# Mutations in a minibinder designed against a gammaproteobacterial orphan protein

Target, an orphan protein from Gammaproteobacteria: MLSNLAKRVFVLLLCGLAANAVAHRYFFSITDLALNERTQSIEVIHQITAHDIDNAIAQTKQIHFSVAHPDYEDIIRQYIEAHFQLSFKGKAVPLNWIGLEINKGNIFIYQEASFSNTLIGLKITNSLLTDHYEKQVNTVNFHDNTIKGSLTFKRSVTINDIEIHN

Starting binder: EFSFEAALKRLEALAEKAGDPDFTERVKALKSPDFEQSSLRDFIELLEEIRRALRDNDDDDDDDDD

Computed backbone of the complex, before any changes:
Amino acid sequence: MLSNLAKRVFVLLLCGLAANAVAHRYFFSITDLALNERTQSIEVIHQITAHDIDNAIAQTKQIHFSVAHPDYEDIIRQYIEAHFQLSFKGKAVPLNWIGLEINKGNIFIYQEASFSNTLIGLKITNSLLTDHYEKQVNTVNFHDNTIKGSLTFKRSVTINDIEIHN
Amino acid sequence: EFSFEAALKRLEALAEKAGDPDFTERVKALKSPDFEQSSLRDFIELLEEIRRALRDNDDDDDDDDD
Repeated sequence: MLSNLAKRVFVLLLCGLAANAVAHRYFFSITDLALNERTQSIEVIHQITAHDIDNAIAQTKQIHFSVAHPDYEDIIRQYIEAHFQLSFKGKAVPLNWIGLEINKGNIFIYQEASFSNTLIGLKITNSLLTDHYEKQVNTVNFHDNTIKGSLTFKRSVTINDIEIHN
Repeated sequence: EFSFEAALKRLEALAEKAGDPDFTERVKALKSPDFEQSSLRDFIELLEEIRRALRDNDDDDDDDDD
């Protein structure tokens, strides 16, 4: 039989555990994908929570992994290239790595692809972190001079096409 | 929401910290309304130059180039 004090302490401990669980309740990335019609290129900027991708890579490869790692950019590049791809009418649209930047707990990744077609019909594969975090949600905001919209990716849906919605 | 404009604001802050007017002028050039593929490459290249300058300002004189 618990005393009233023990019951109160137990409830306070449960509240503390619940508050900690809520502190990092969102796993997401945001990608901006823009067609520059003047240069005939797709320009891609990913924003990913730095500790989410660092932790995922560290656990998957069973290594210590942080920005101090001597191969940090190359390992990030390989990860991004394995989990984000473009294709159009059944052919790969090769993405070229430009670089990355870390700022205030986010990693920003810059890629480009030569592309001389409309974005409509572009197929996007985005599995960034979805095999590591069940609740990961990746949003791709796409635009050119005439269309704009958004695609959502998660563990259950890692491939989407840009299409006109009525 | 983020964009290349937000990236340029971050770069501008780093250029101000470095205190070299050449960096500030080059960031200003990248803020041109013409957004091109070469502009992203110029952005990353300038970012790395500014980061190197900031390391050198903190430096020990043993910064034999990489």

All structures and outcomes here are computed predictions, and none has been measured in the laboratory.

## Trial 1

With Q37M, I44Y and R51W, the binder's predicted affinity is lower than that of the starting design, the first running best. Binder I44, in the third helix, originally rests against target I98, G99 and Y110, while Q37 and R51 only graze the target. The variant has no reliable bound arrangement. The added aromatic bulk may fit poorly, but no single mutation can be blamed.

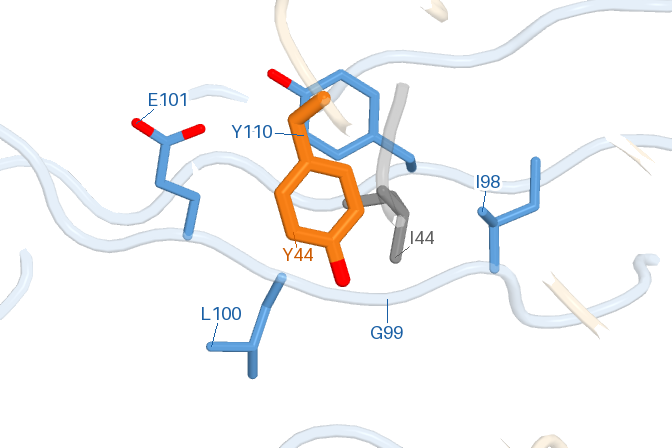
I44Y near target I98, G99 and Y110, with the old side chain gray, the new one orange and target residues blue. In every panel, a dashed line is a polar contact in that particular model; the description keeps to bonds found in a majority of the models.

## Trial 2

F4Q and Q37Y together are expected to weaken binding. Binder F4, in the first helix, lightly touches target I45, and the binder's loop residue Q37 brushes target N36. The variant cannot be placed with confidence, and such marginal contacts do little to explain why.

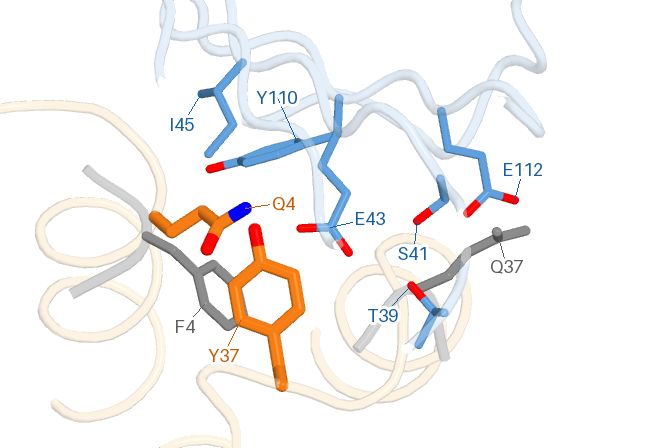
F4Q and Q37Y, overlaid on the earlier pose, with target T39, E43 and I45.

## Trial 3

For F35R, R41K and R51V, the prediction is reduced binding. Binder R41, in the third helix, lies against target I98 and forms a salt bridge with E112, whereas F35 has no steady partner and R51 only marginal ones. Lysine keeps the charge with less reach, but the variant's placement is too uncertain to show whether the bridge survives.

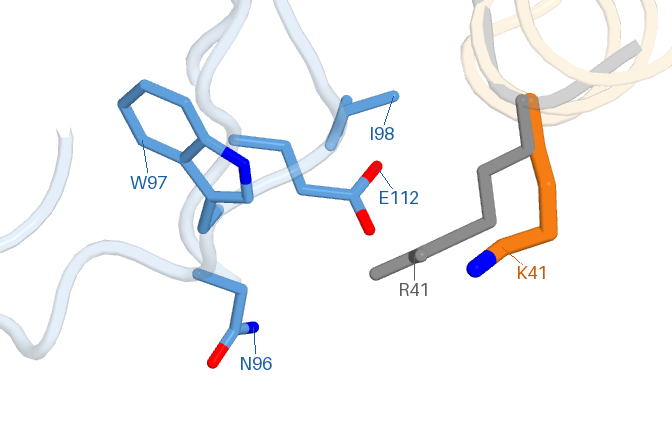
R41K, overlaid on the earlier pose, near target I98 and E112.

## Trial 4

Following F4L and L47I, predicted binding is reduced. Binder L47, in the third helix, leans on target E101, and F4 skims target I45. Both replacements remain hydrophobic, yet no dependable complex emerges, so shape may matter at one or both positions.

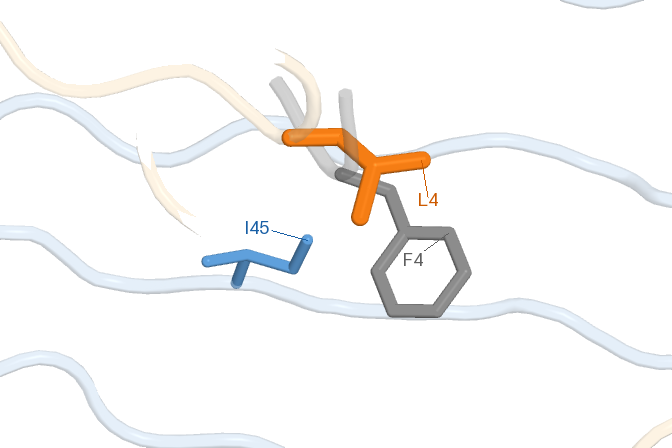
F4L, overlaid on the earlier pose, beside target I45.

## Trial 5

The R10Q, E36D variant appears to have lower computed affinity than the running best. From the first helix, binder R10 forms a salt bridge with target E101, lies against N103 and F108, and hydrogen-bonds to Y110. Binder E36 merely grazes target R38. The variant's pose is unresolved. Losing arginine's charge is a plausible cause, though it is not tested alone.

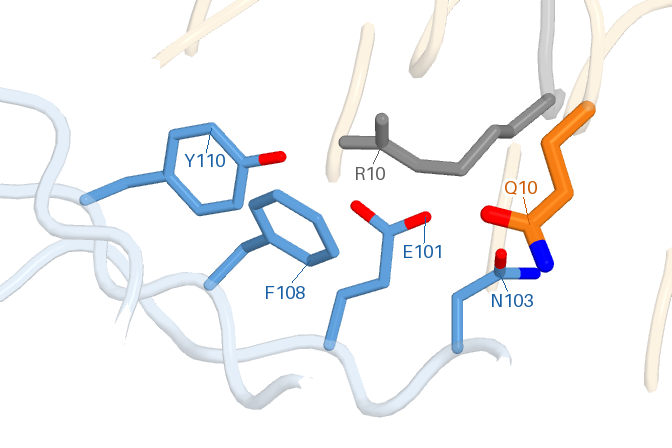
R10Q, overlaid on the earlier pose, among target E101, N103, F108 and Y110.

## Trial 6

E36Q with R51G is expected to weaken binding. Binder E36 sits loosely by target R38, and binder R51 by the strand from L100 to I102. Both mutations remove a charge, and glycine can destabilize a helix. With no trustworthy pose for the variant, these remain possibilities.

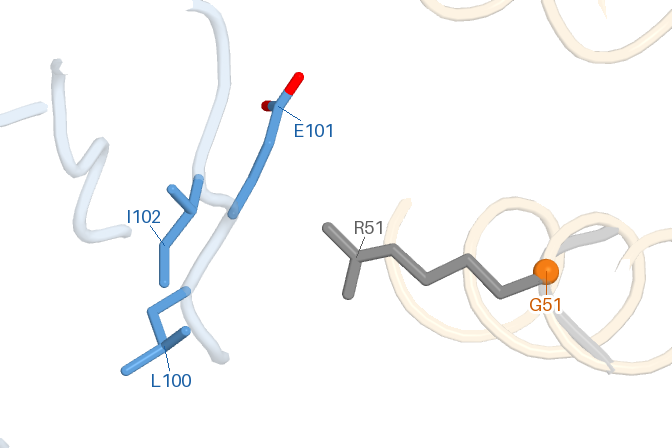
R51G, overlaid on the earlier pose, beside target L100, E101 and I102.

## Trial 7

For F2N and F35Y, the prediction is greatly enhanced binding, and the variant becomes the running best. Binder F2, in the N-terminal loop, lay against target I30, T31, D32 and Q47. N2 only brushes D32, against which binder S3 now settles. Binder Y35 grazes target R38, where F35 had no steady contact.

A smaller, polar residue may let the first helix seat better beside the acidic D32. The contacts alone do not explain so large a gain, however, and neither mutation can take sole credit.

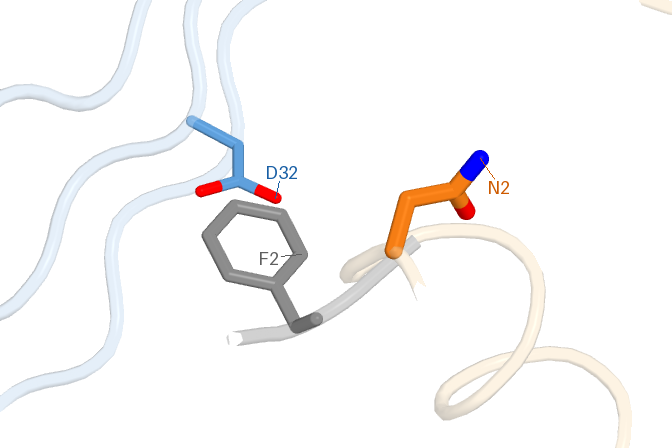
F2N beside target D32, with the old binder overlaid on the new pose.

## Trial 8

Following R51M, predicted binding is sharply reduced. In the running best, binder R51 reaches from the third helix to hydrogen-bond with the backbone of target L100. The variant has no convincing docked position. Methionine is long but uncharged and cannot donate that bond, which suggests that this edge of the interface favors a basic hydrogen-bond donor.

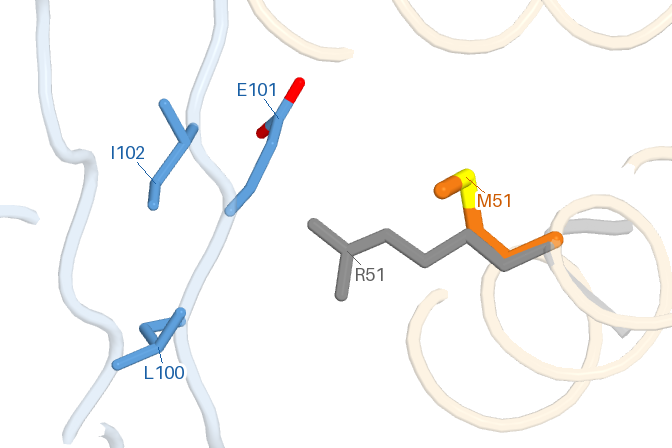
R51M, overlaid on the earlier pose, beside target L100, E101 and I102.

## Trial 9

With R10K, S38E and L47H, computed affinity is far below that of the running best. Binder R10 engages target E101, N103, F108 and Y110, binder L47 rests on E101, and binder S38 skirts target N36 and R38. The variant cannot be positioned reliably. Lysine lacks arginine's flat, branched bonding group and histidine makes position 47 more polar, but their effects cannot be separated.

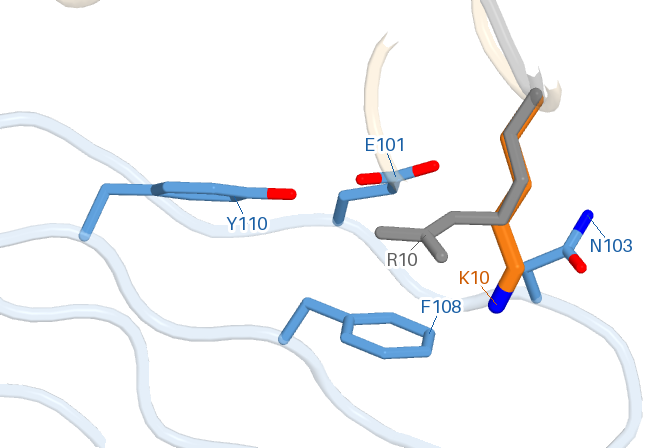
R10K, overlaid on the earlier pose, among target E101, N103, F108 and Y110.

## Trial 10

I44M is expected to improve binding greatly and is carried forward. Binder M44 keeps isoleucine's contacts with target I98, G99 and Y110 and also reaches L100. Because target G99 has no side chain, it probably leaves a shallow hollow in the strand surface. A flexible, unbranched hydrophobic chain may follow that surface better than isoleucine or the bulky tyrosine of trial 1.

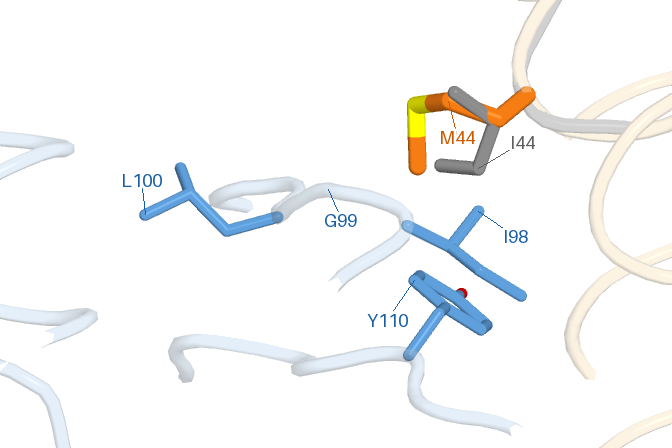
I44M against target I98, G99, L100 and Y110.

## Trial 11

For R41M, M44N and R51K, the prediction is reduced binding. Binder M41 still touches target I98 and E112 but loses the salt bridge. Binder N44 stays against I98 and hydrogen-bonds to its backbone, giving up G99, L100 and Y110. Binder K51 bonds to the target L100 backbone, where R51 had been resting on E101, and binder L40 gains a backbone hydrogen bond to target E43. The new bonds apparently fail to offset the lost charge pair and hydrophobic coverage.

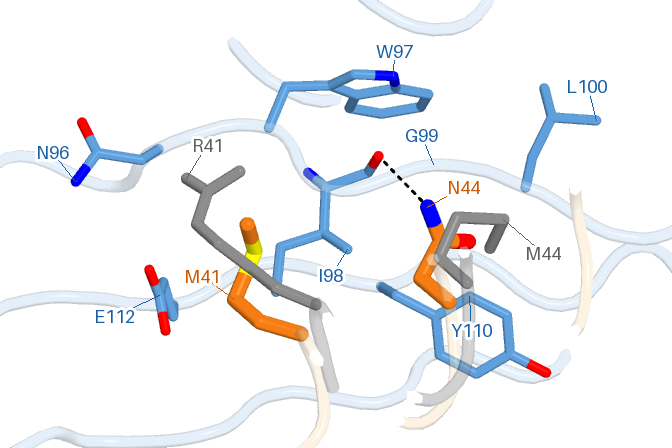
M44N and R41M near target I98, G99, L100, Y110 and E112.

## Trial 12

Following S39T, predicted binding is essentially unaltered, and the running best stays. Binder S39, in the loop before the third helix, grazes target N36 and E43, while T39 grazes only E43. Binder A7 gains contact with target Y110 as binder R51 leaves E101. The extra methyl group seems to matter little at this peripheral position.

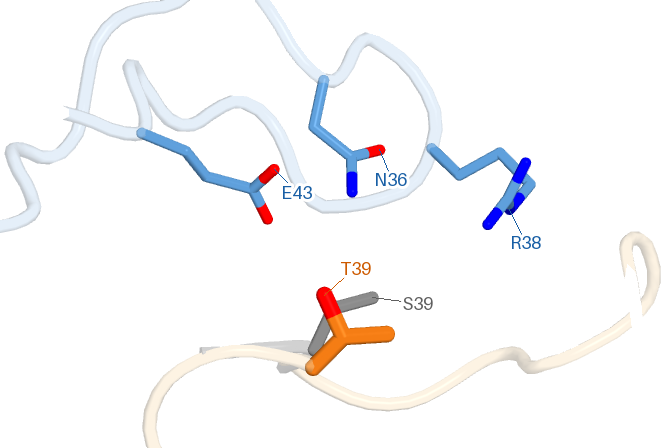
S39T near target N36, R38 and E43.

## Trial 13

The S38P, L40V, D63S variant has higher predicted affinity and becomes the running best. Binder V40 retains leucine's contacts with target E43, I45, I98 and Y110 and adds a backbone hydrogen bond to E43. Binder P38 gives up serine's hydrogen bond to target E112 and only skims N36, R38 and E43. Position 63, in the binder's tail, has no steady contact before or after.

Elsewhere, binder A7 meets target Y110, and the backbones of binder E36 and Q37 bond to target R38 and N36, respectively. Proline may stiffen the loop and the smaller valine may allow a closer approach, but neither is tested alone.

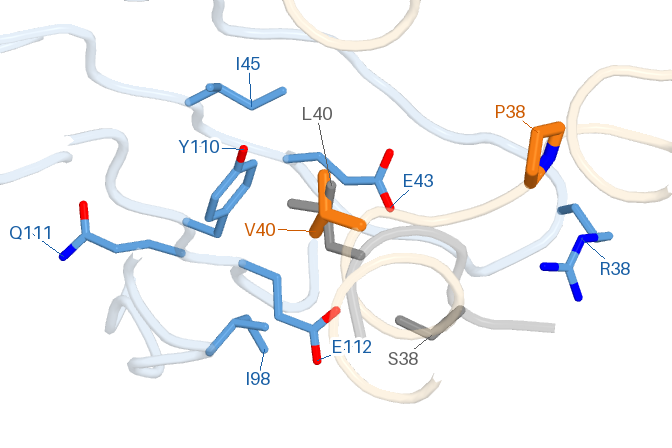
L40V and S38P near target R38, E43, I45, I98, Y110 and E112.

## Trial 14

Q37E is expected to leave binding about as it is, and is not kept. Like glutamine, the binder's glutamate lies against target R38 and hydrogen-bonds with N36 and R38. It adds contacts with target E37, and binder P38 gains a backbone bond to target N36. Much of this bonding involves backbone atoms, which may explain why the added charge brings no clear benefit.

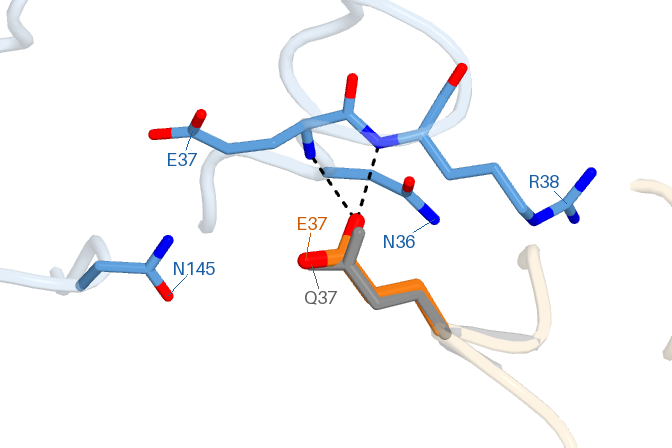
Binder mutation Q37E beside target N36, E37 and R38.

## Trial 15

For A7V, E36Q and R41K, the prediction is reduced binding. Binder V7 still meets target Y110, and binder K41 keeps the E112 salt bridge while touching I98. Binder Q36 loses the backbone bond to target R38 and only brushes N145.

Binder Q37 also loosens its hold on target R38, and binder F43 leaves Y110, although binder F4 gains target D32, A34 and E43. The weakened loop and Y110 contacts may account for the decline.

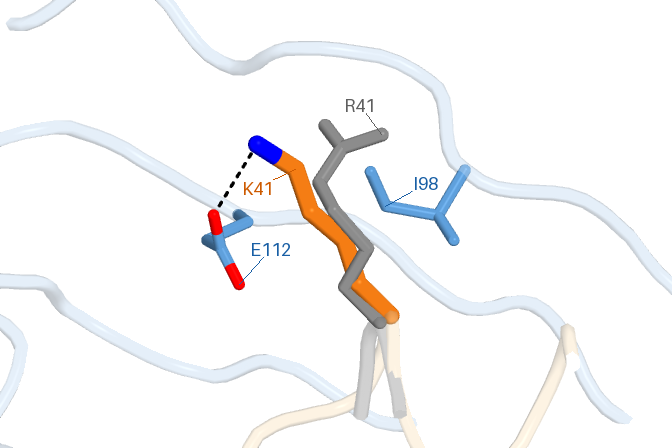
R41K beside target I98 and E112.

## Trial 16

Following S3Y, R10V and S39K, predicted binding is greatly reduced, with no credible bound pose. Binder S3 hydrogen-bonds to target D32 through both backbone and side chain and touches I45, a close fit that tyrosine could crowd. Valine cannot reproduce the bonds from binder R10 to target E101 and Y110. Binder S39 has only glancing contacts, so the first-helix mutations are the likelier causes.

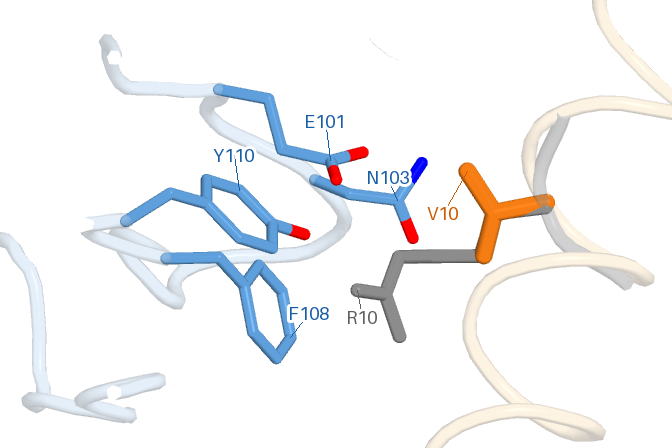
R10V, overlaid on the earlier pose, among target E101, N103, F108 and Y110.

## Trial 17

The P38H variant's computed affinity is lower than that of the running best. Binder H38 makes a backbone hydrogen bond to target N36, which proline only skimmed, but neighboring binder Q37 loses its hydrogen bonds to target N36 and R38. Proline therefore seems to contribute indirectly, by holding the loop in a shape that lets its neighbor bond.

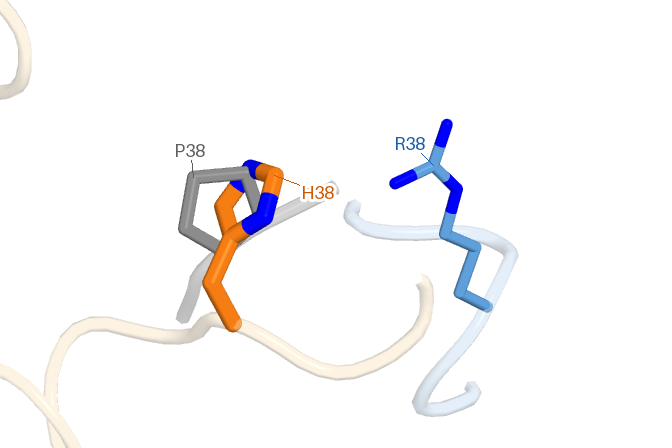
P38H beside target R38.

## Trial 18

Q37H with S39M is expected to leave binding roughly unchanged, and the running best stays. Binder H37 gives up glutamine's hydrogen bonds and only grazes target N36 and T39, while binder M39 gains a backbone bond to target E43. Binder F4 picks up target D32, A34 and E43, but the binder's A7, E36 and V40 lose target Y110, R38 and I45, respectively. These gains and losses appear to balance.

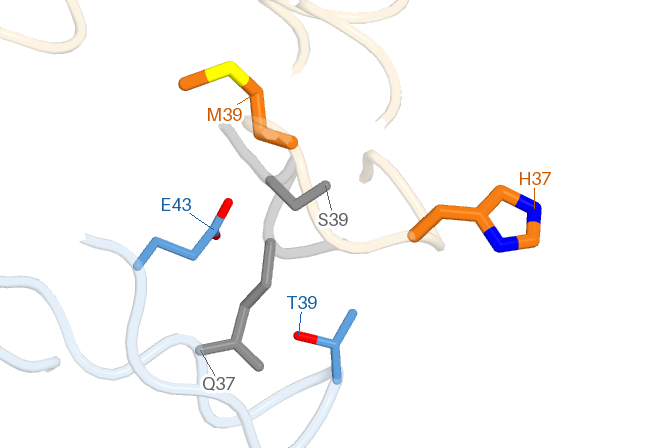
Q37H and S39M near target T39 and E43, with the old binder overlaid on the new pose.

## The best design and what the target favors

The overall best is the trial 13 design, carrying F2N, F35Y, S38P, L40V, I44M and D63S. Its interface is modelled with confidence, and it is predicted to bind far better than the starting design.

Final binder: ENSFEAALKRLEALAEKAGDPDFTERVKALKSPDYEQPSVRDFMELLEEIRRALRDNDDDDDSDDD

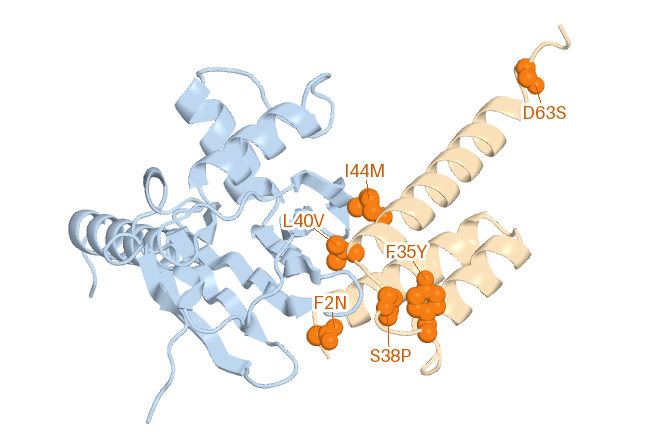
The final complex, with the target pale blue, the binder pale orange and side chains that differ from the start as orange spheres.

The predictions favor hydrophobic coverage of the target's strands at I45, I98, G99, L100 and Y110. Flexible methionine at binder position 44 has the clearest support, accompanied by compact V40 and by F4, A7 and F43.

Around this patch, they favor basic binder residues: R10 for target E101 and Y110, R41 for E112, and R51 for the L100 backbone. Binder D42 supplies the opposite charge to target R38, and small, polar S3 bonds to target D32. In the binder's loop, proline at 38 appears to support backbone bonding to target N36 and R38, while positions 37 and 39 tolerate some variation.

The predictions argue most directly against methionine at binder position 51 and histidine at 38. On evidence from combined mutations only, they also discourage replacing R10, removing the charge at 41, placing a large ring at 3 or 44, or putting a short polar residue at 44.